# Designing a nanobody against a LuxR-type domain

The target, an HTH LuxR-type domain-containing protein from Actinomycetes: MAEPPAPGVAALTAQEEQIAQLAASGLTNKEIAHRLFLSHRTVGAHLYRVFPKLGVTSRAGLRDALGSGGSGGRAMPSRTPRPPP

The starting nanobody: EVQLVESGGGVVQPGGSLRLSCAASGSTVSRSVMAWYRQAPGKQRELVALINAGGNIISADSVKGRFTISRVNAKDTVYLQMNSLRPEDTALYYCYMLRNRRGVLNQYWGQGTLVTVSS

In silico complex, binder last:
């Protein structure tokens, strides 16, 4: 009989999850690369692998795919500008 | 806490159909990435079909045209309609949710429902 999924098996790796969160919050690949001590090209490669795991084809769709950043959305840029407080 | 409960697995002949259901509790399915993964004995878990919060859908090439993912938000339930089943579709099928709350992503898995395609 097949066992339940192993603990810690995830569609996104921990690094992919981190990159996806930063990209969804509005950071550019360059900014993500700087924050995570990766090359710009490496970040792009990770996002390319992440996108099919989230059902998107580009970073423009990322926020919608993830539900607009949930209740913490004030810190995340949206596709439409928010009025300033 | 988020829980995912799959049902609908069983034994079916090649060419048959099954519909899997995944009922979510502790979270809605409408604002999450929902997916079905499968794992056959001795193989790695693979994505079967996905529907994201924006409603975009992806399916694995091996199941395109045969399997359809759908979501009924009022029931917090995701389905996988499996048609034209083949023996190579035999696997444990897992419901998956990627939930985004306050910018934090969490991944959840169901316990799995077994699909066996054999004569």
């Amino acid at each position: 009989m097949a066992e339940p999924p192993a603990p810690g098996v995830a569609a996104l790796t921990a690094q992919e999850e981190q990159i996806a969160q930063l990209a969804a919050s509005g950071l550019t690949n360059k900014e993500i690369a700087h924050r995570l001590f990766l090359s710009h090209r490496t970040v792009g490669a990770h996002l390319y692998r992440v996108f099919p795991k989230l059902g998107v084809t580009s970073r423009a769709g990322l926020r919608d795919a993830l539900g607009s950043g949930g209740s913490g959305g004030r810190a995340m840029p949206s596709r439409t500008p928010r009025p300033p407080p | 806490e988020v829980q995912l409960v799959e049902s609908g697995g069983g034994v079916v002949q090649p060419g048959g159909s099954l519909r899997l259901s995944c009922a979510a509790s502790g979270s809605t399915v409408s604002r999450s990435v929902m997916a079905w993964y499968r794992q056959a004995p001795g193989k790695q878990r693979e994505l079967v079909a996905l529907i994201n919060a924006g409603g975009n859908i992806i399916s694995a090439d091996s199941v395109k045209g045969r399997f359809t993912i759908s979501r009924v938000n009022a029931k917090d339930t995701v389905y996988l309609q499996m048609n034209s089943l083949r023996p190579e579709d035999t696997a444990l099928y897992y419901c998956y949710m990627l939930r985004n709350r306050r910018g934090v992503l969490n991944q959840y898995w169901g316990q799995g429902t077994l699909v066996t395609v054999s004569s």

The site combines a target loop (G8 to L12), a helical stretch (E17 to S25), and the helices and loops at P52 to V56 and R63 to S68. The binder's CDR2 meets the last two segments, CDR3 reaches from A10 to L66, and framework residues touch the first loop. Numbering is sequential, not an antibody scheme.

Nothing here was measured: all structures and outcomes are computed predictions. Each variant modifies the incumbent, the best design so far.

## 1. A53Y + V104N

Is A53Y + V104N expected to enhance or reduce affinity?

Prediction: Reduce it, greatly.

Binder A53 makes a backbone hydrogen bond with target A65, while V104 only grazes Q21. The variant cannot be placed reliably. Tyrosine may crowd the close backbone approach, though either substitution could be responsible.

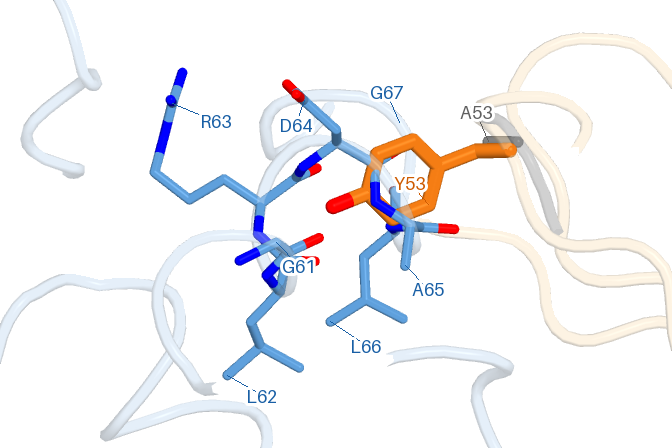
A53Y overlaid on the earlier pose near target D64 to L66, with the old side chain gray, the new orange and the target blue. Each close-up shows one of several predicted models, with close polar atoms joined by dashes; the text goes by what most predictions agree on, which may be fewer bonds.

## 2. N56T + L105V

What does N56T + L105V do to the strength of the complex?

Prediction: Weakens it sharply.

Binder N56 hydrogen-bonds to the target's G55 backbone, and L105 lies against E17, Q21 and L66. Both replacements branch close to the backbone and might fall short of these partners, but no dependable pose emerges to confirm this.

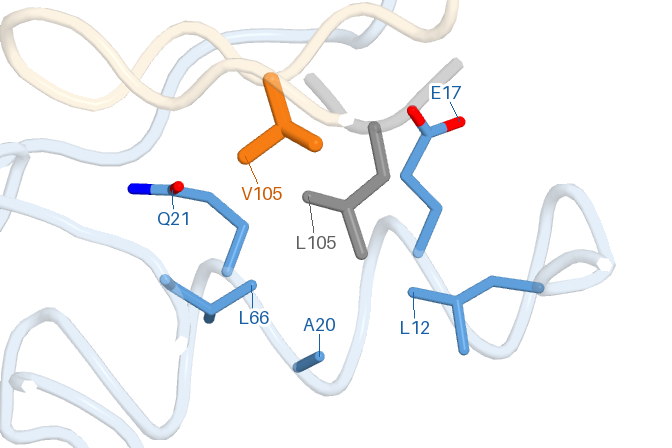
L105V beside target E17, Q21 and L66.

## 3. Y96F

Would the Y96F variant lose grip on the target?

Prediction: No, its grip would tighten.

Binder residue 96 touches target A11 before and after, and shedding the hydroxyl may suit that nonpolar neighbor. Binder R45 now meets V9, and N100 hydrogen-bonds to Q21, while Y37, L98 and N100 lose packing. This variant becomes the incumbent.

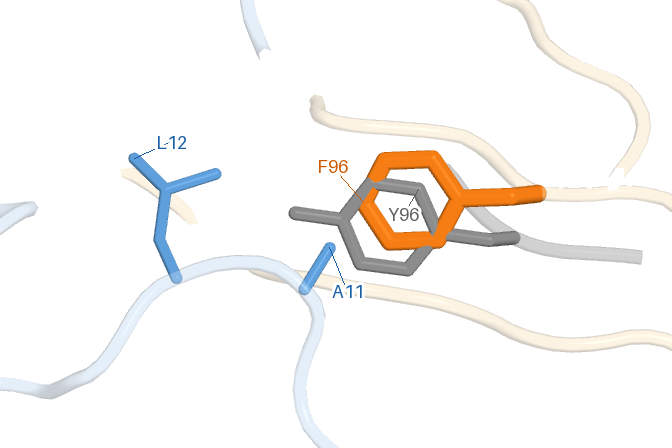
Y96F beside target A11 and L12.

## 4. N52Q + Q107E

Is N52Q + Q107E an upgrade?

Prediction: No, a major downgrade.

Binder N52 hydrogen-bonds to the target backbone at L54 and G55, and Q107 to the A11 and L12 backbone and to E17. The variant's placement is uncertain. Glutamine may overshoot at 52, and glutamate at 107 could repel E17.

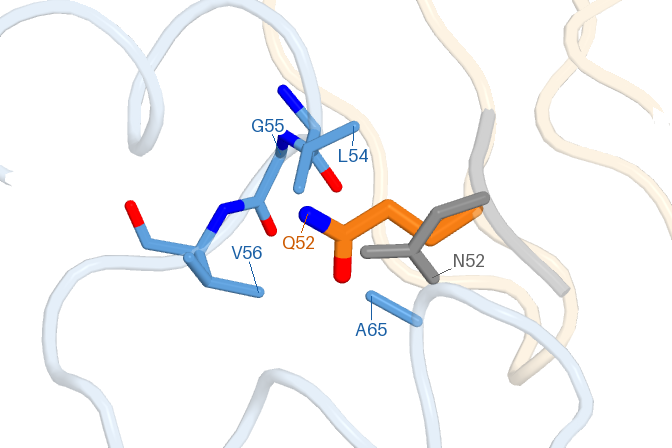
N52Q overlaid on the earlier pose near target L54, G55 and A65.

## 5. F96K + L105Y

Is binding diminished in the F96K + L105Y variant?

Prediction: Yes, severely.

Lysine puts a charge where binder F96 meets the nonpolar target A11, and tyrosine adds bulk where L105 rests on E17 and Q21. Either might explain why no convincing complex is found.

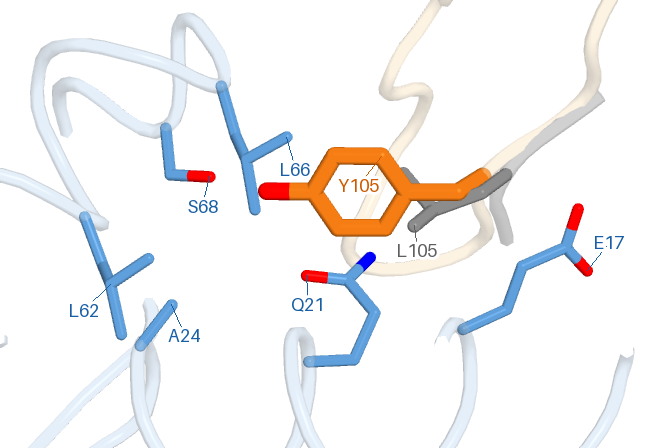
L105Y overlaid on the earlier pose near target E17, Q21 and L66.

## 6. N100L

How does N100L compare with the incumbent?

Prediction: It probably underperforms by a wide margin.

Binder N100 hydrogen-bonds to target Q21, S68 and the L66 backbone. Leucine's side chain cannot, and simply leans on L66. The pose shifts, bringing binder V33, L98 and L105 onto L66 but separating G103 from Q21. In this setting, the added packing apparently cannot repay the lost bonds.

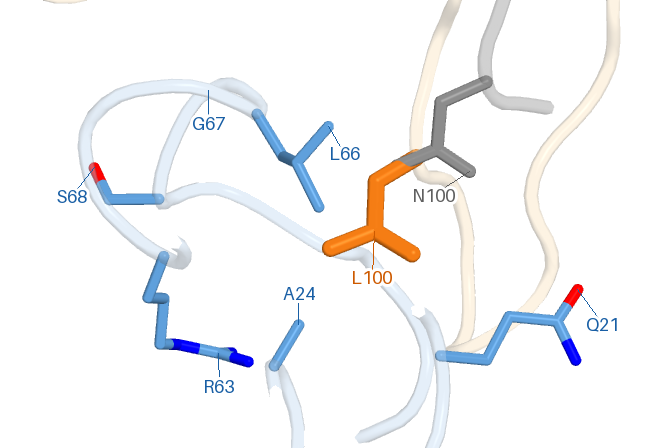
N100L beside target Q21, L66 and S68.

## 7. F96L

Should F96L raise or lower affinity?

Prediction: Lower it, substantially.

Leucine replaces the binder ring that touches target A11, and the pose becomes unreliable. Since leucine is also hydrophobic, ring size or shape probably matters here.

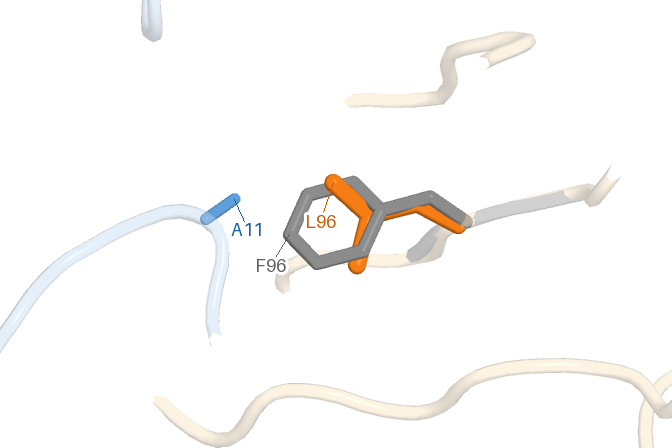
F96L overlaid on the earlier pose near target A11.

## 8. L50N + A53N + L105I

What does L50N + A53N + L105I do to the complex?

Prediction: Weakens it greatly.

Binder L50 contacts target K53 and L54, A53 bonds to the A65 backbone, and L105 contacts E17 and Q21. The variant has no trustworthy pose. Making L50 polar plausibly costs hydrophobic contact, but the three effects cannot be separated.

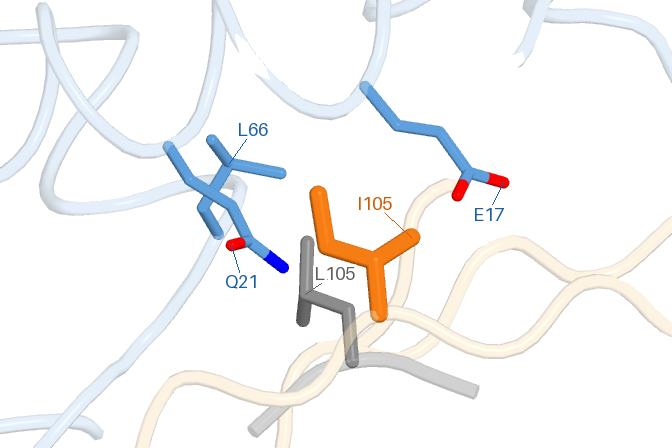
L105I beside target E17, Q21 and L66.

## 9. G54Q + F96W

Would G54Q + F96W loosen the binder's grip?

Prediction: Yes, considerably.

Binder G54 makes a backbone hydrogen bond with target D64, and F96 touches A11. Both replacements are larger, so crowding at either could explain why the binder's position is left in doubt.

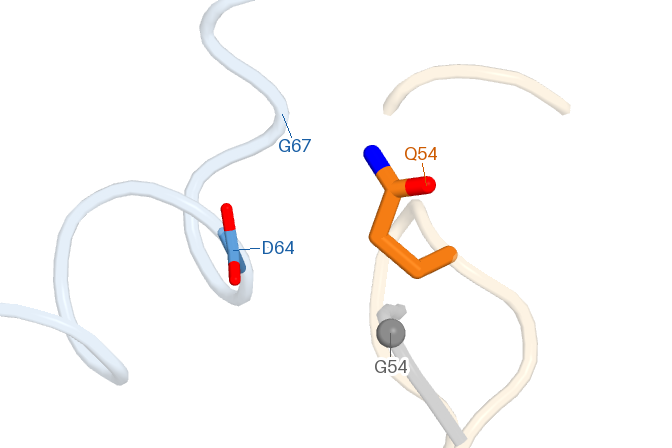
G54Q beside target D64 and G67.

## 10. I58N + G103N

Is I58N + G103N an upgrade?

Prediction: Yes, an upgrade.

Binder I58 rests against target G55, whereas N58 hydrogen-bonds to the P52 backbone. Residue 103 keeps its backbone bond to Q21. Binder Y37, L50 and N100 gain packing, while N56 loses its bond to G55. An amide seems suited to the exposed target backbone, though neither substitution is tested alone. Both are carried forward.

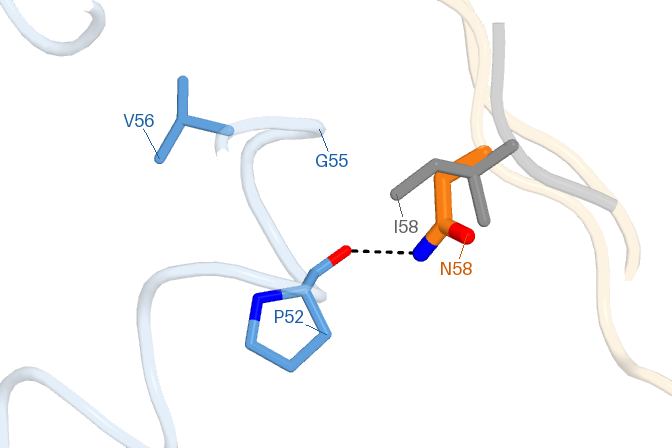
I58N beside target P52, G55 and V56.

## 11. Q107R

Is binding diminished in the Q107R variant?

Prediction: No, it is about the same.

Binder Q107 hydrogen-bonds to target E17 and the A11 and L12 backbone. Arginine forms a salt bridge with E17 and bonds to the L12 and T13 backbone. The pose shifts, and binder L47 gains V9, but F96 leaves A11 and N100 loses Q21. Gains and losses seem to cancel, and the incumbent stays.

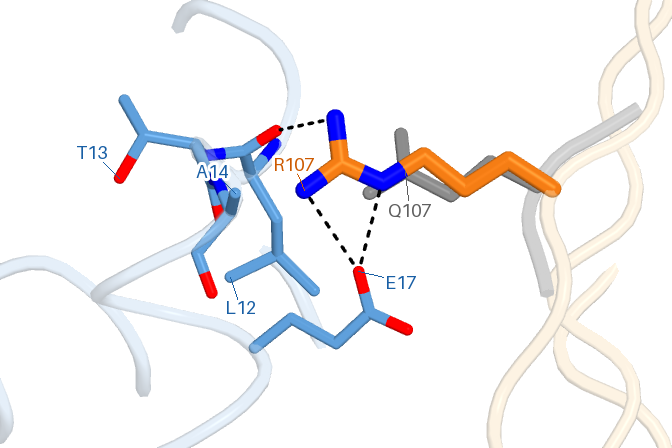
Q107R near target L12, T13 and E17, with the old binder overlaid on the new pose.

## 12. G54A + N100L + Q107R

How does G54A + N100L + Q107R compare with the incumbent?

Prediction: It probably outperforms it.

Binder A54 keeps the backbone bond to target D64 and adds packing there. L100 trades hydrogen bonds for contact with L66 and S68, and R107 forms the E17 salt bridge. In the shifted pose, binder L98 reaches L66 and L105 gains A20 and a backbone bond to Q21, while F96 leaves A11.

Earlier, N100L alone was a large setback and Q107R alone neutral, so context appears to matter. G54A is never isolated. All three are carried forward.

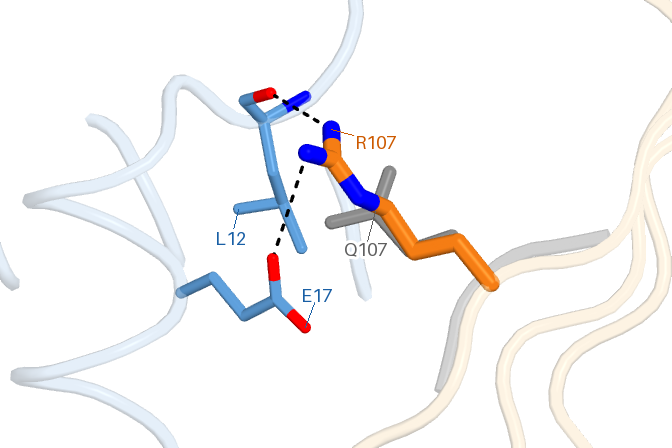
Q107R near target L12 and E17, with the old binder overlaid on the new pose.

## 13. A53V + A54L

Is A53V + A54L likely to enhance or reduce affinity?

Prediction: Reduce it, steeply.

The binder's two alanines make backbone bonds with target A65 and D64. Larger side chains may obstruct this close fit, although the variant is too uncertainly placed to tell.

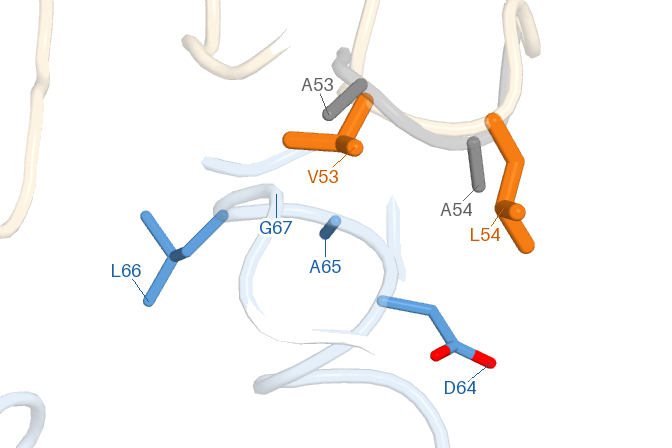
A53V + A54L overlaid on the earlier pose near target D64 and A65.

## 14. A53V + A54I + N56T

What does A53V + A54I + N56T do to the strength of the complex?

Prediction: Weakens it drastically.

Again no reliable pose results. Binder N56 now only brushes target G55, so suspicion falls mainly on the branched side chains introduced opposite D64 and A65.

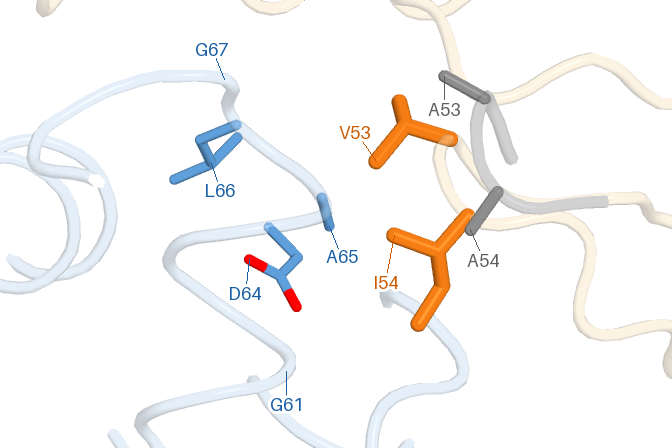
A53V + A54I beside target D64, A65 and L66.

## 15. V33S + L50F

Would the V33S + L50F variant lose grip?

Prediction: Yes, much of it.

Binder V33 has only glancing contacts, while S33 hydrogen-bonds to the target's A65 backbone. L50 covers K53 to G55, whereas F50 touches V9 and L54. The pose shifts, and binder N58, Y37 and L98 lose contacts with P52, A11 and L12. New contacts around V9 and A10 apparently do not compensate.

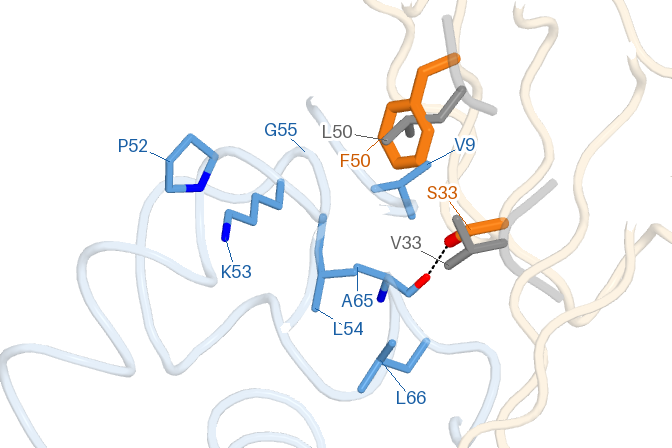
V33S + L50F near target V9, L54 and A65.

## 16. N52S + N56Q + L105A

Is N52S + N56Q + L105A an upgrade?

Prediction: No, a steep downgrade.

Serine may not reach the target's L54 and G55 backbone as binder N52 does, and alanine probably cannot span E17, A20, Q21 and L66 like L105. N56 has little contact to lose. Without a credible pose, the cause stays open.

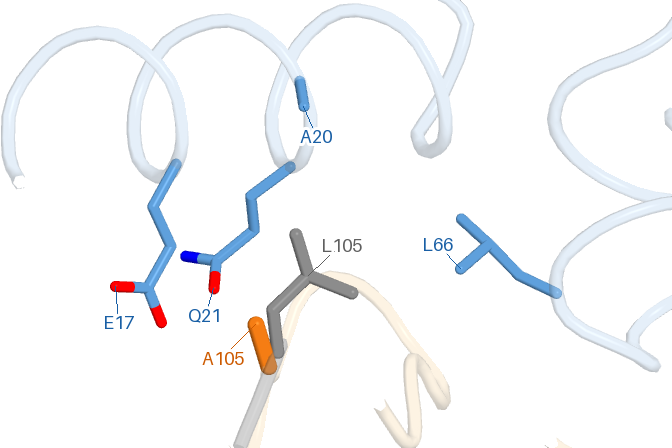
L105A overlaid on the earlier pose near target E17, A20, Q21 and L66.

## What the target wants

The best design is variant 12: EVQLVESGGGVVQPGGSLRLSCAASGSTVSRSVMAWYRQAPGKQRELVALINAAGNINSADSVKGRFTISRVNAKDTVYLQMNSLRPEDTALYYCFMLRLRRNVLNRYWGQGTLVTVSS

It carries G54A + I58N + Y96F + N100L + G103N + Q107R and is predicted to bind far better than the start, with a confidently modelled interface.

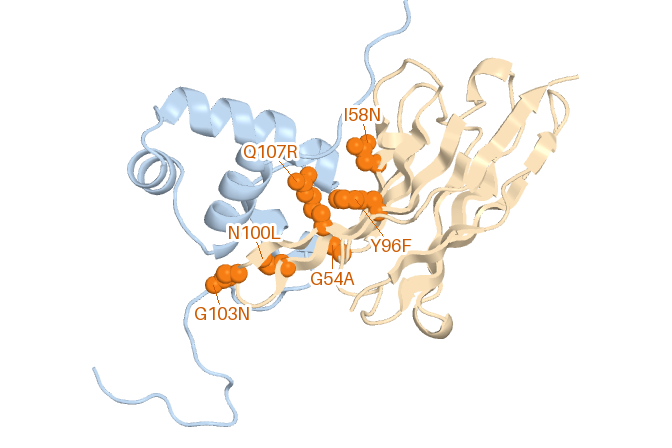
The final complex, with the target pale blue, the binder pale orange and substituted side chains as orange spheres.

In CDR2, the predictions favor small residues at binder 53 and 54 against target A65 and D64, asparagines at 52 and 58 for the exposed backbone from P52 to G55, and leucine at 50.

In CDR3, they favor leucines at 98, 100 and 105 around target L66, with L105 also reaching E17, A20 and Q21. Arginine at 107 complements E17, but R107 and L100 help only in the combination with A54. Phenylalanine is preferred at 96, although its A11 contact is eventually lost. Framework Y37, L47 and W109 hold target V9 and A11.

The predictions discourage leucine at 96 and, more tentatively because these substitutions came in groups, bulk at 53 or 54, negative charge at 107, and replacing L50, N52 or L105.